Client: The target is a DUF6881 domain-containing protein from Clostridiaceae.

Target sequence: MQYLFVTWEHNFKDEPKEFYMELDDTRFQERVLEIFEDGEVAYATTTEEYNTFLAKESYPSIEEINSTEEFRAALITKEEFEKAWKNRDKQK

Starting minibinder: SRAERAERRREAIEKVKELIKEGKGLEEILDELQKYYKSQGINISKEEALKILYFIFAILGGISKKEFEKVLEQ

Backbone model:
Amino acid sequence: MQYLFVTWEHNFKDEPKEFYMELDDTRFQERVLEIFEDGEVAYATTTEEYNTFLAKESYPSIEEINSTEEFRAALITKEEFEKAWKNRDKQK
Amino acid sequence: SRAERAERRREAIEKVKELIKEGKGLEEILDELQKYYKSQGINISKEEALKILYFIFAILGGISKKEFEKVLEQ
């Protein structure tokens, strides 16, 4: 498993700015958490969707994500991901 | 709503995948994204449509790397 934190710089009114992602060894998404500027969240797992859904394609490399100025992806620890994931229900 | 936003994402992804299957190039795909968002009450520029295409590829995982590269070659 690999864990990513991604930020997105944009001026869209209703799109999230922060993402926490869990990827398997083939870079398919197992969990995603999207965080909006107002603190609301969207998330998905293989069995649950709340205002978003899991990617159906394998994820690009961190270098590919960072190739544009608007995205910044970084590896995080499982512990960092689990902390954000555990707290997602507080934003419902 | 957030649910409506998620559905727009699904429809945008499916539209892009259909256009790639039809052999459409980057300019046509951006035009169709602009038309789609306008039909949803959202006016976007060509640059904003390109950002959405990158978002579909890089974050939403809605199209494959091979599909994305094919678009950029046309």

Consultant: Every structure and outcome here is a prediction, with no binding measurements behind it.

Client: What does A6N do in the binder's first helix?

Consultant: It ranks about the same as the starting design, which remains the reference, meaning the best design so far. Ala6 touches the target's Asn51, and the longer Asn6 also reaches Thr52 and Phe53. However, a backbone hydrogen bond from binder Ala3 to Asn51 disappears, perhaps offsetting the gain.

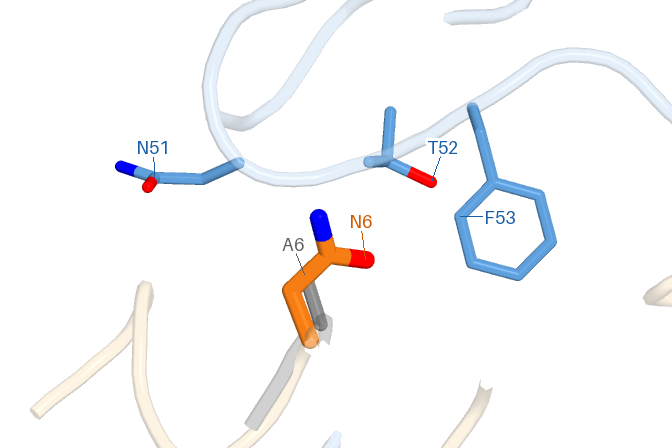
A6N is shown with the old side chain in gray, the new one in orange, and target Asn51, Thr52 and Phe53 in blue. These views use one predicted model apiece and draw its polar contacts as dashes; the text counts only contacts that most of the models share.

Client: What about Y54R, in the third helix?

Consultant: It outperforms the start in silico and becomes the reference. Tyr54 lies against target Thr68 and Phe71, whereas Arg54 forms a salt bridge with Glu70, suggesting that a positive charge suits this spot. Elsewhere, binder Lys51 gains contact with target Phe12, and binder Gly61 loses its backbone hydrogen bond to target Lys56.

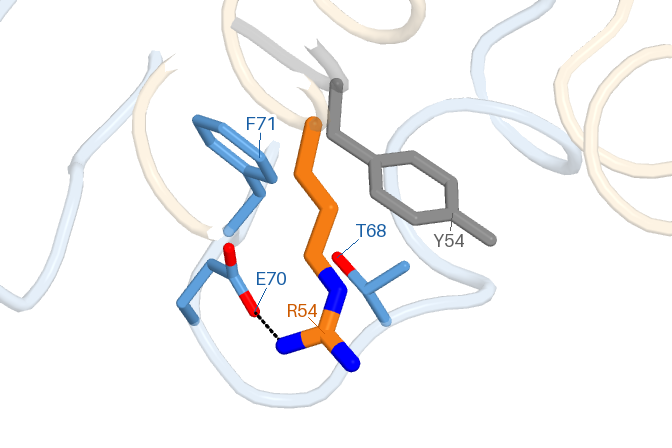
Y54R is shown with target Thr68, Glu70 and Phe71.

Client: And K51M, a turn away?

Consultant: The ranking is essentially unchanged, so Lys51 stays. Methionine trades the lysine's contact with target Phe12 for His10 and Glu70, while binder Arg8 picks up a salt bridge to target Asp14. The exchange brings no evident advantage.

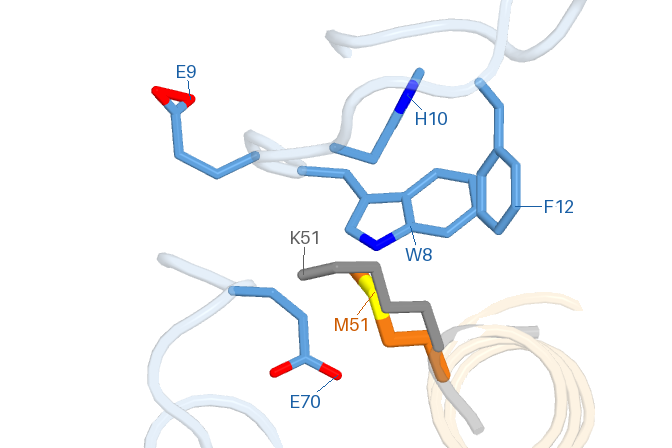
K51M appears among target Trp8, His10, Phe12 and Glu70.

Client: How does F57Y fare?

Consultant: It ranks level with the reference and is not adopted. Phe57, in the third helix, only grazes target Pro60. Tyr57 rests on Pro60 and Glu64 and hydrogen-bonds to the latter, and binder Gly61 regains its bond to target Lys56. These extra contacts do not translate into a better rank.

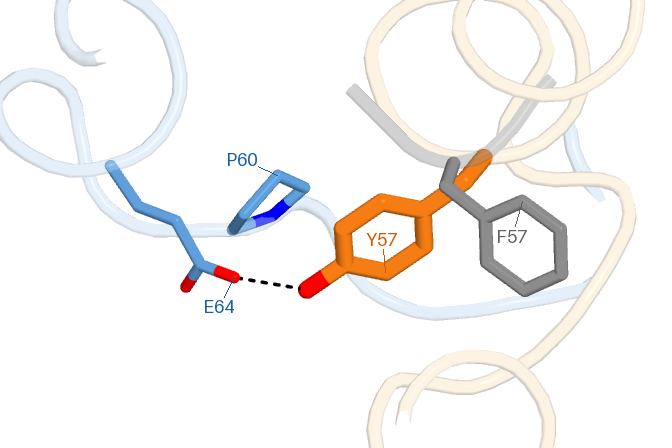
F57Y is shown beside target Pro60 and Glu64.

Client: What happens with A6N+K51M+A58L?

Consultant: The modelled interface improves, and all three replacements enter the reference. Asn6 again extends from target Asn51 to Thr52 and Phe53. Met51 keeps the lysine's contact with target Phe12 and adds Trp8, His10 and Glu70. In the third helix, Ala58 meets only target Phe71, while Leu58 also reaches the nonpolar Pro60 and Ile65.

Binder Arg8 takes over from Arg2 in pairing with target Asp14, the Gly61 bond to target Lys56 returns, and binder Lys17 loses its salt bridge to target Glu57. Since A6N and K51M are each neutral alone, leucine is a plausible contributor, but this variant cannot separate it from a joint effect.

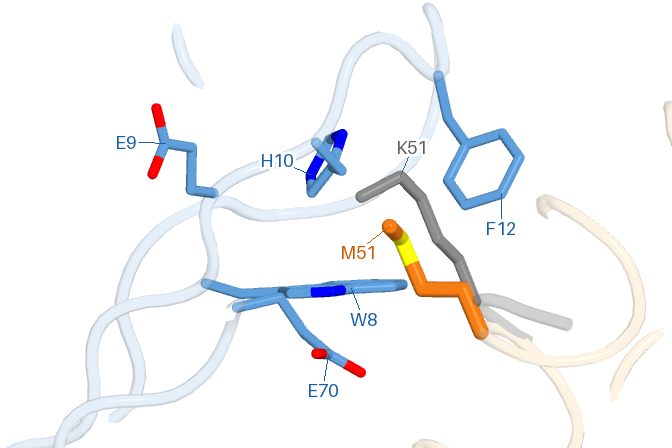
K51M is shown with target Trp8, His10, Phe12 and Glu70.

Client: And F57Y on this reference?

Consultant: Here it ranks better and is carried forward. Phe57 only brushes target Glu64, whereas Tyr57 packs against it and offers a hydrogen bond through its hydroxyl. Binder Leu58 also comes against Glu64, while binder Lys65 loses its salt bridge there. The same replacement is neutral in the earlier setting, so its value seems to depend on its surroundings, possibly the adjacent leucine.

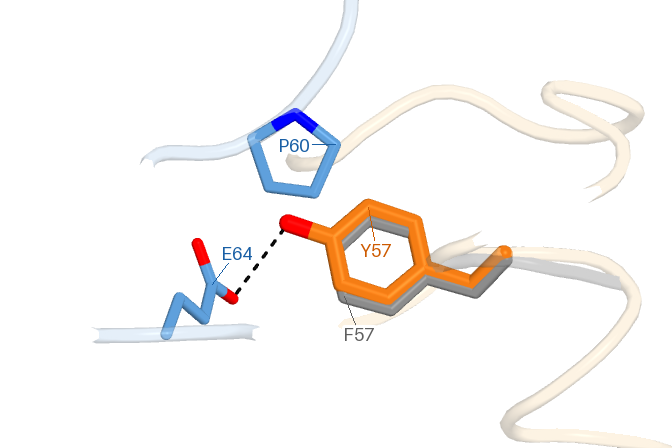
F57Y appears with target Pro60 and Glu64.

Client: What does A3P do?

Consultant: This variant is predicted to bind better and becomes the reference. Alanine and proline both merely skim target Asn51, and the only gain is renewed contact between binder Met51 and target His10, so the contacts explain little. Proline is often well tolerated at the start of a helix and might steady the backbone there.

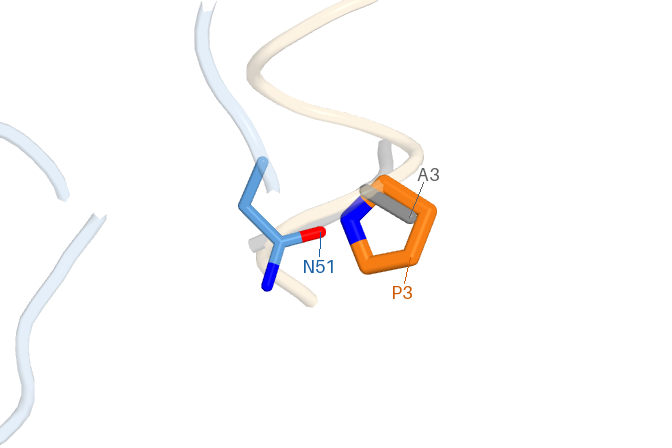
A3P is shown near target Asn51.

Client: How about E73A, in the fourth helix?

Consultant: It makes no real difference to the ranking, and Glu73 stays. Neither side chain has a lasting contact with the target, which fits that result.

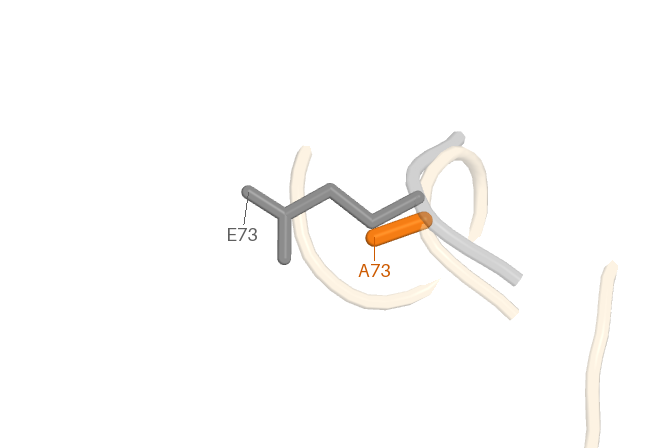
E73A is shown with no target residue close enough to draw.

Client: And I52A, in the third helix?

Consultant: It underperforms in silico, so the reference keeps Ile52. Isoleucine leans on the ring of target Phe12, while alanine holds no steady contact. Losing that hydrophobic packing is the likely cost.

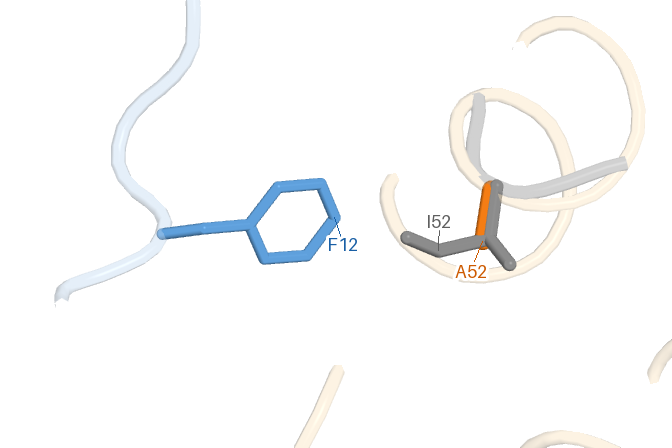
I52A is shown beside target Phe12.

Client: What comes of L58A?

Consultant: The modelled interface deteriorates, and Leu58 is retained. Leucine spans target Pro60, Glu64, Ile65 and Phe71, but alanine reaches only Phe71. Binder Ser64 also leaves target Glu57, and a restored salt bridge from binder Lys65 to target Glu64 does not compensate. This reversal isolates position 58 and supports the idea that leucine's bulk contributes to the earlier combined gain.

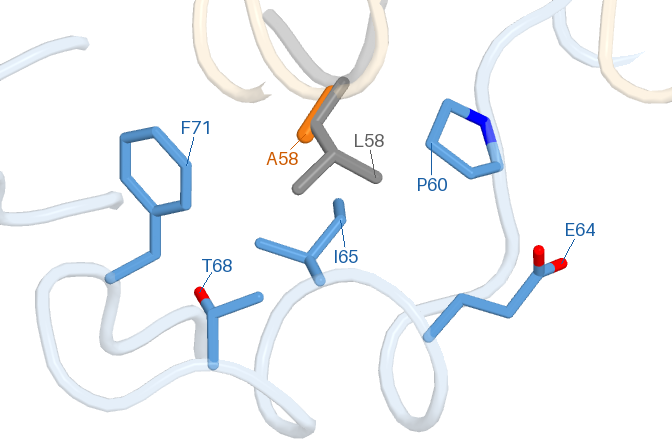
L58A appears among target Pro60, Glu64, Ile65 and Phe71.

Client: What about R8T, in the first helix?

Consultant: It ranks on a par with the reference, which stands. Arg8 forms a salt bridge with target Asp14, and threonine has no stable contact. Meanwhile, binder Arg5 gains a salt bridge to target Glu34, and binder Met51 slips off target His10. The Arg8 bridge may be dispensable, or the new one may make up for it.

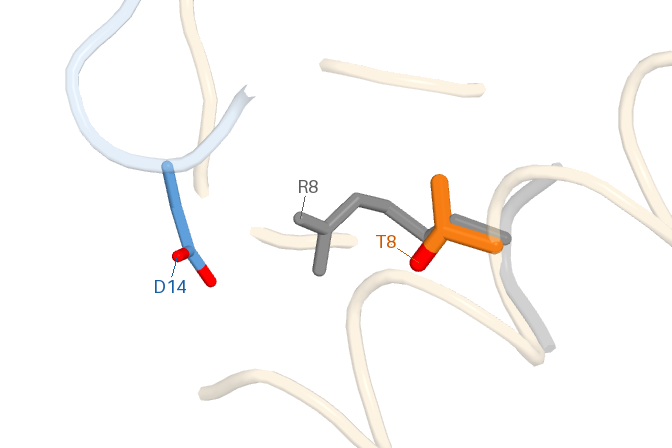
R8T is shown with target Asp14.

Client: And R8H?

Consultant: Again the ranking holds steady, and Arg8 stays. Histidine also gives up the bridge to target Asp14, this time with nothing gained elsewhere. Together, the two variants suggest that this salt bridge contributes little.

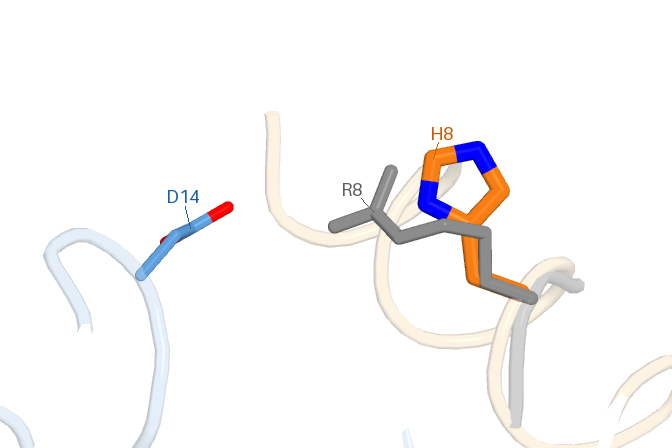
R8H is shown with target Asp14.

Client: How does I59W fare, in the third helix?

Consultant: It ranks far worse and is dropped. Ile59 nestles against target Phe19, Met21 and Phe71, with a backbone hydrogen bond to Tyr59. Tryptophan keeps Phe19 and Met21, touches Val32, Glu34 and Tyr59, and hydrogen-bonds to Glu34, but it loses Phe71 and the backbone bond.

The disruption spreads: binder Arg5 and Gly61 lose their hydrogen bonds to the backbone of target Asn51 and Lys56, respectively, and binder Met51 leaves target Phe12, although Arg5 gains a salt bridge to target Glu40. The large ring probably does not fit without shifting the binder.

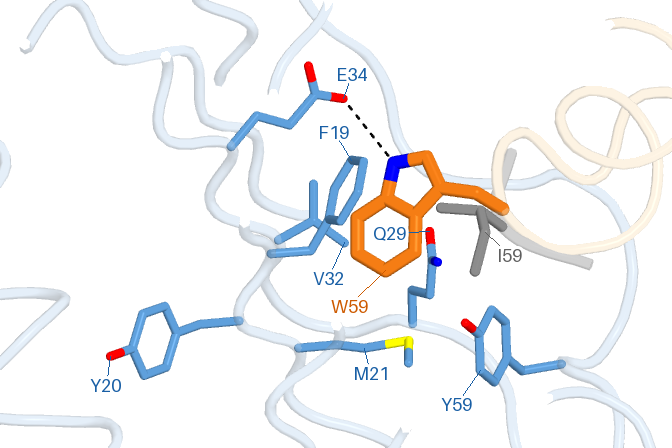
I59W appears among target Phe19, Met21, Val32, Glu34 and Tyr59.

Client: What does R2Y do, at the start of the first helix?

Consultant: Predicted binding is about the same, so Arg2 remains. Tyrosine preserves the arginine's packing against target Phe36, Glu40 and Asn51 but loses its salt bridges to Asp38 and Glu40. Charge appears unnecessary here, at least while the packing survives.

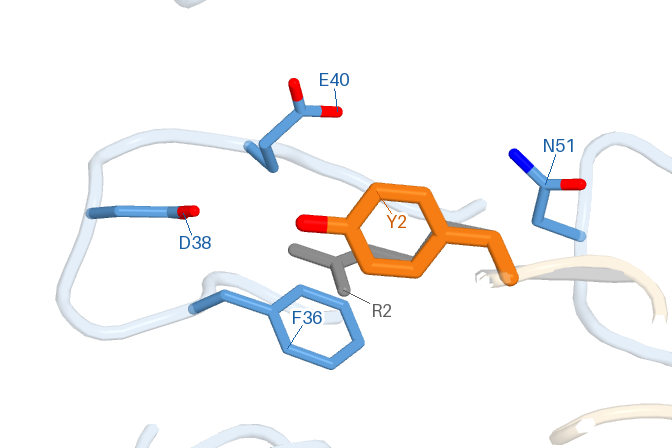
R2Y is shown with target Phe36, Asp38, Glu40 and Asn51.

Client: And I59L?

Consultant: It roughly ties with the reference, which keeps Ile59. Leucine retains the contacts with target Phe19, Met21 and Phe71 and the backbone bond to Tyr59, and adds Val6, while binder Ser64 loses touch with target Glu57. Set beside tryptophan, this suggests that the site accepts different branching more readily than much greater bulk.

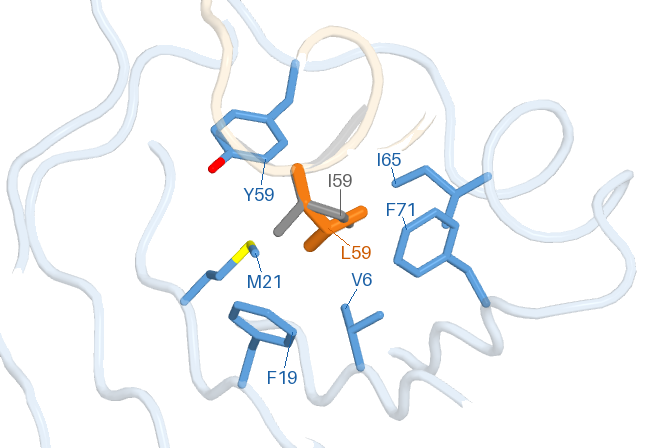
I59L appears among target Val6, Phe19, Met21, Tyr59 and Phe71.

Client: What about I63N, in the loop after the third helix?

Consultant: The variant is predicted to bind worse and is set aside. Ile63 scarcely reaches target Glu57, and Asn63 only skims Glu57 and Pro60, so direct contacts say little. Nearby, binder Tyr57 loses its packing and hydrogen bond with target Glu64, which binder Lys65 now touches, and binder Leu58 parts from target Ile65. The isoleucine may help hold these neighbors in position.

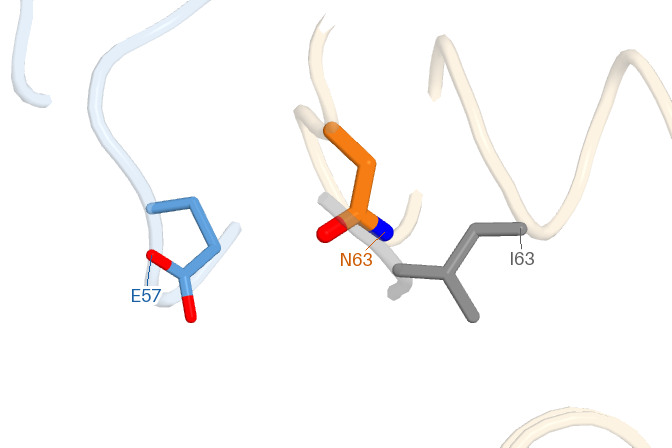
I63N is shown near target Glu57, with the old binder laid onto the new pose.

Client: How does F55S do, in the third helix?

Consultant: It ranks worse, so Phe55 stays. The phenylalanine sits among target Trp8, Phe19 and Phe71, whereas serine reaches only Trp8. Farther off, binder Pro3 settles against target Asn51, and binder Arg5 gains a salt bridge to target Glu34 while losing its packing on Glu15. A small polar side chain probably leaves the aromatic cluster poorly filled.

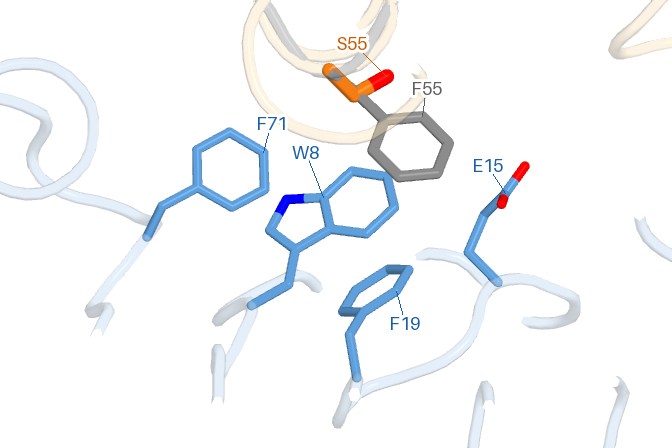
F55S appears among target Trp8, Glu15, Phe19 and Phe71.

Client: Which design comes out best overall?

Consultant: The one carrying A3P+A6N+K51M+Y54R+F57Y+A58L. It ranks far better than the start, and its interface is predicted with confidence.

Final sequence: SRPERNERRREAIEKVKELIKEGKGLEEILDELQKYYKSQGINISKEEALMILRFIYLILGGISKKEFEKVLEQ

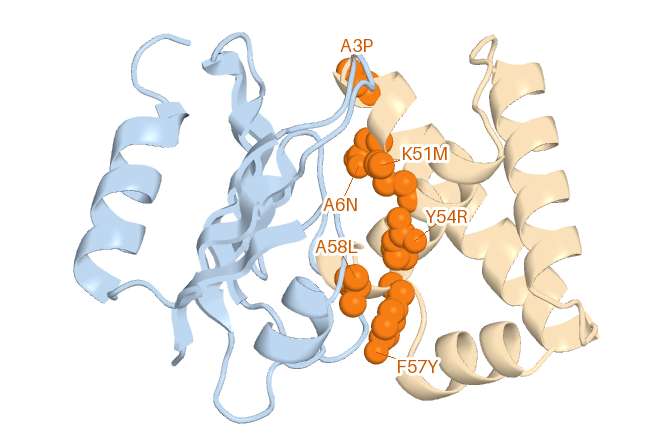
The whole final complex is shown with the target in pale blue, the binder in pale orange, and side chains that differ from the start as orange spheres.

Client: So what does this target want from a binder?

Consultant: The predictions favor a closely fitted hydrophobic face on the binder's third helix. That means an aromatic ring at 55 for target Trp8, Phe19 and Phe71, a sizeable aliphatic side chain at 52 for Phe12, leucine at 58 for Pro60 and Ile65, and isoleucine or leucine at 59 for Phe19 and Met21. Beside this face, they favor arginine at 54 for target Glu70 and, in the setting that includes Leu58, tyrosine at 57 for target Glu64. Binder Pro3 and Ile63 seem to help indirectly, while Asn6 and Met51 show no benefit alone.

In the first helix, binder Arg9 pairs with target Glu15 and Glu34, and binder Arg10 with target Glu49, though no variant tests them. The charges at binder positions 2, 8 and 73 each look dispensable. The predictions argue against shrinking 52, 55 or 58, putting a polar residue such as asparagine at 63, or crowding 59 with anything as large as tryptophan.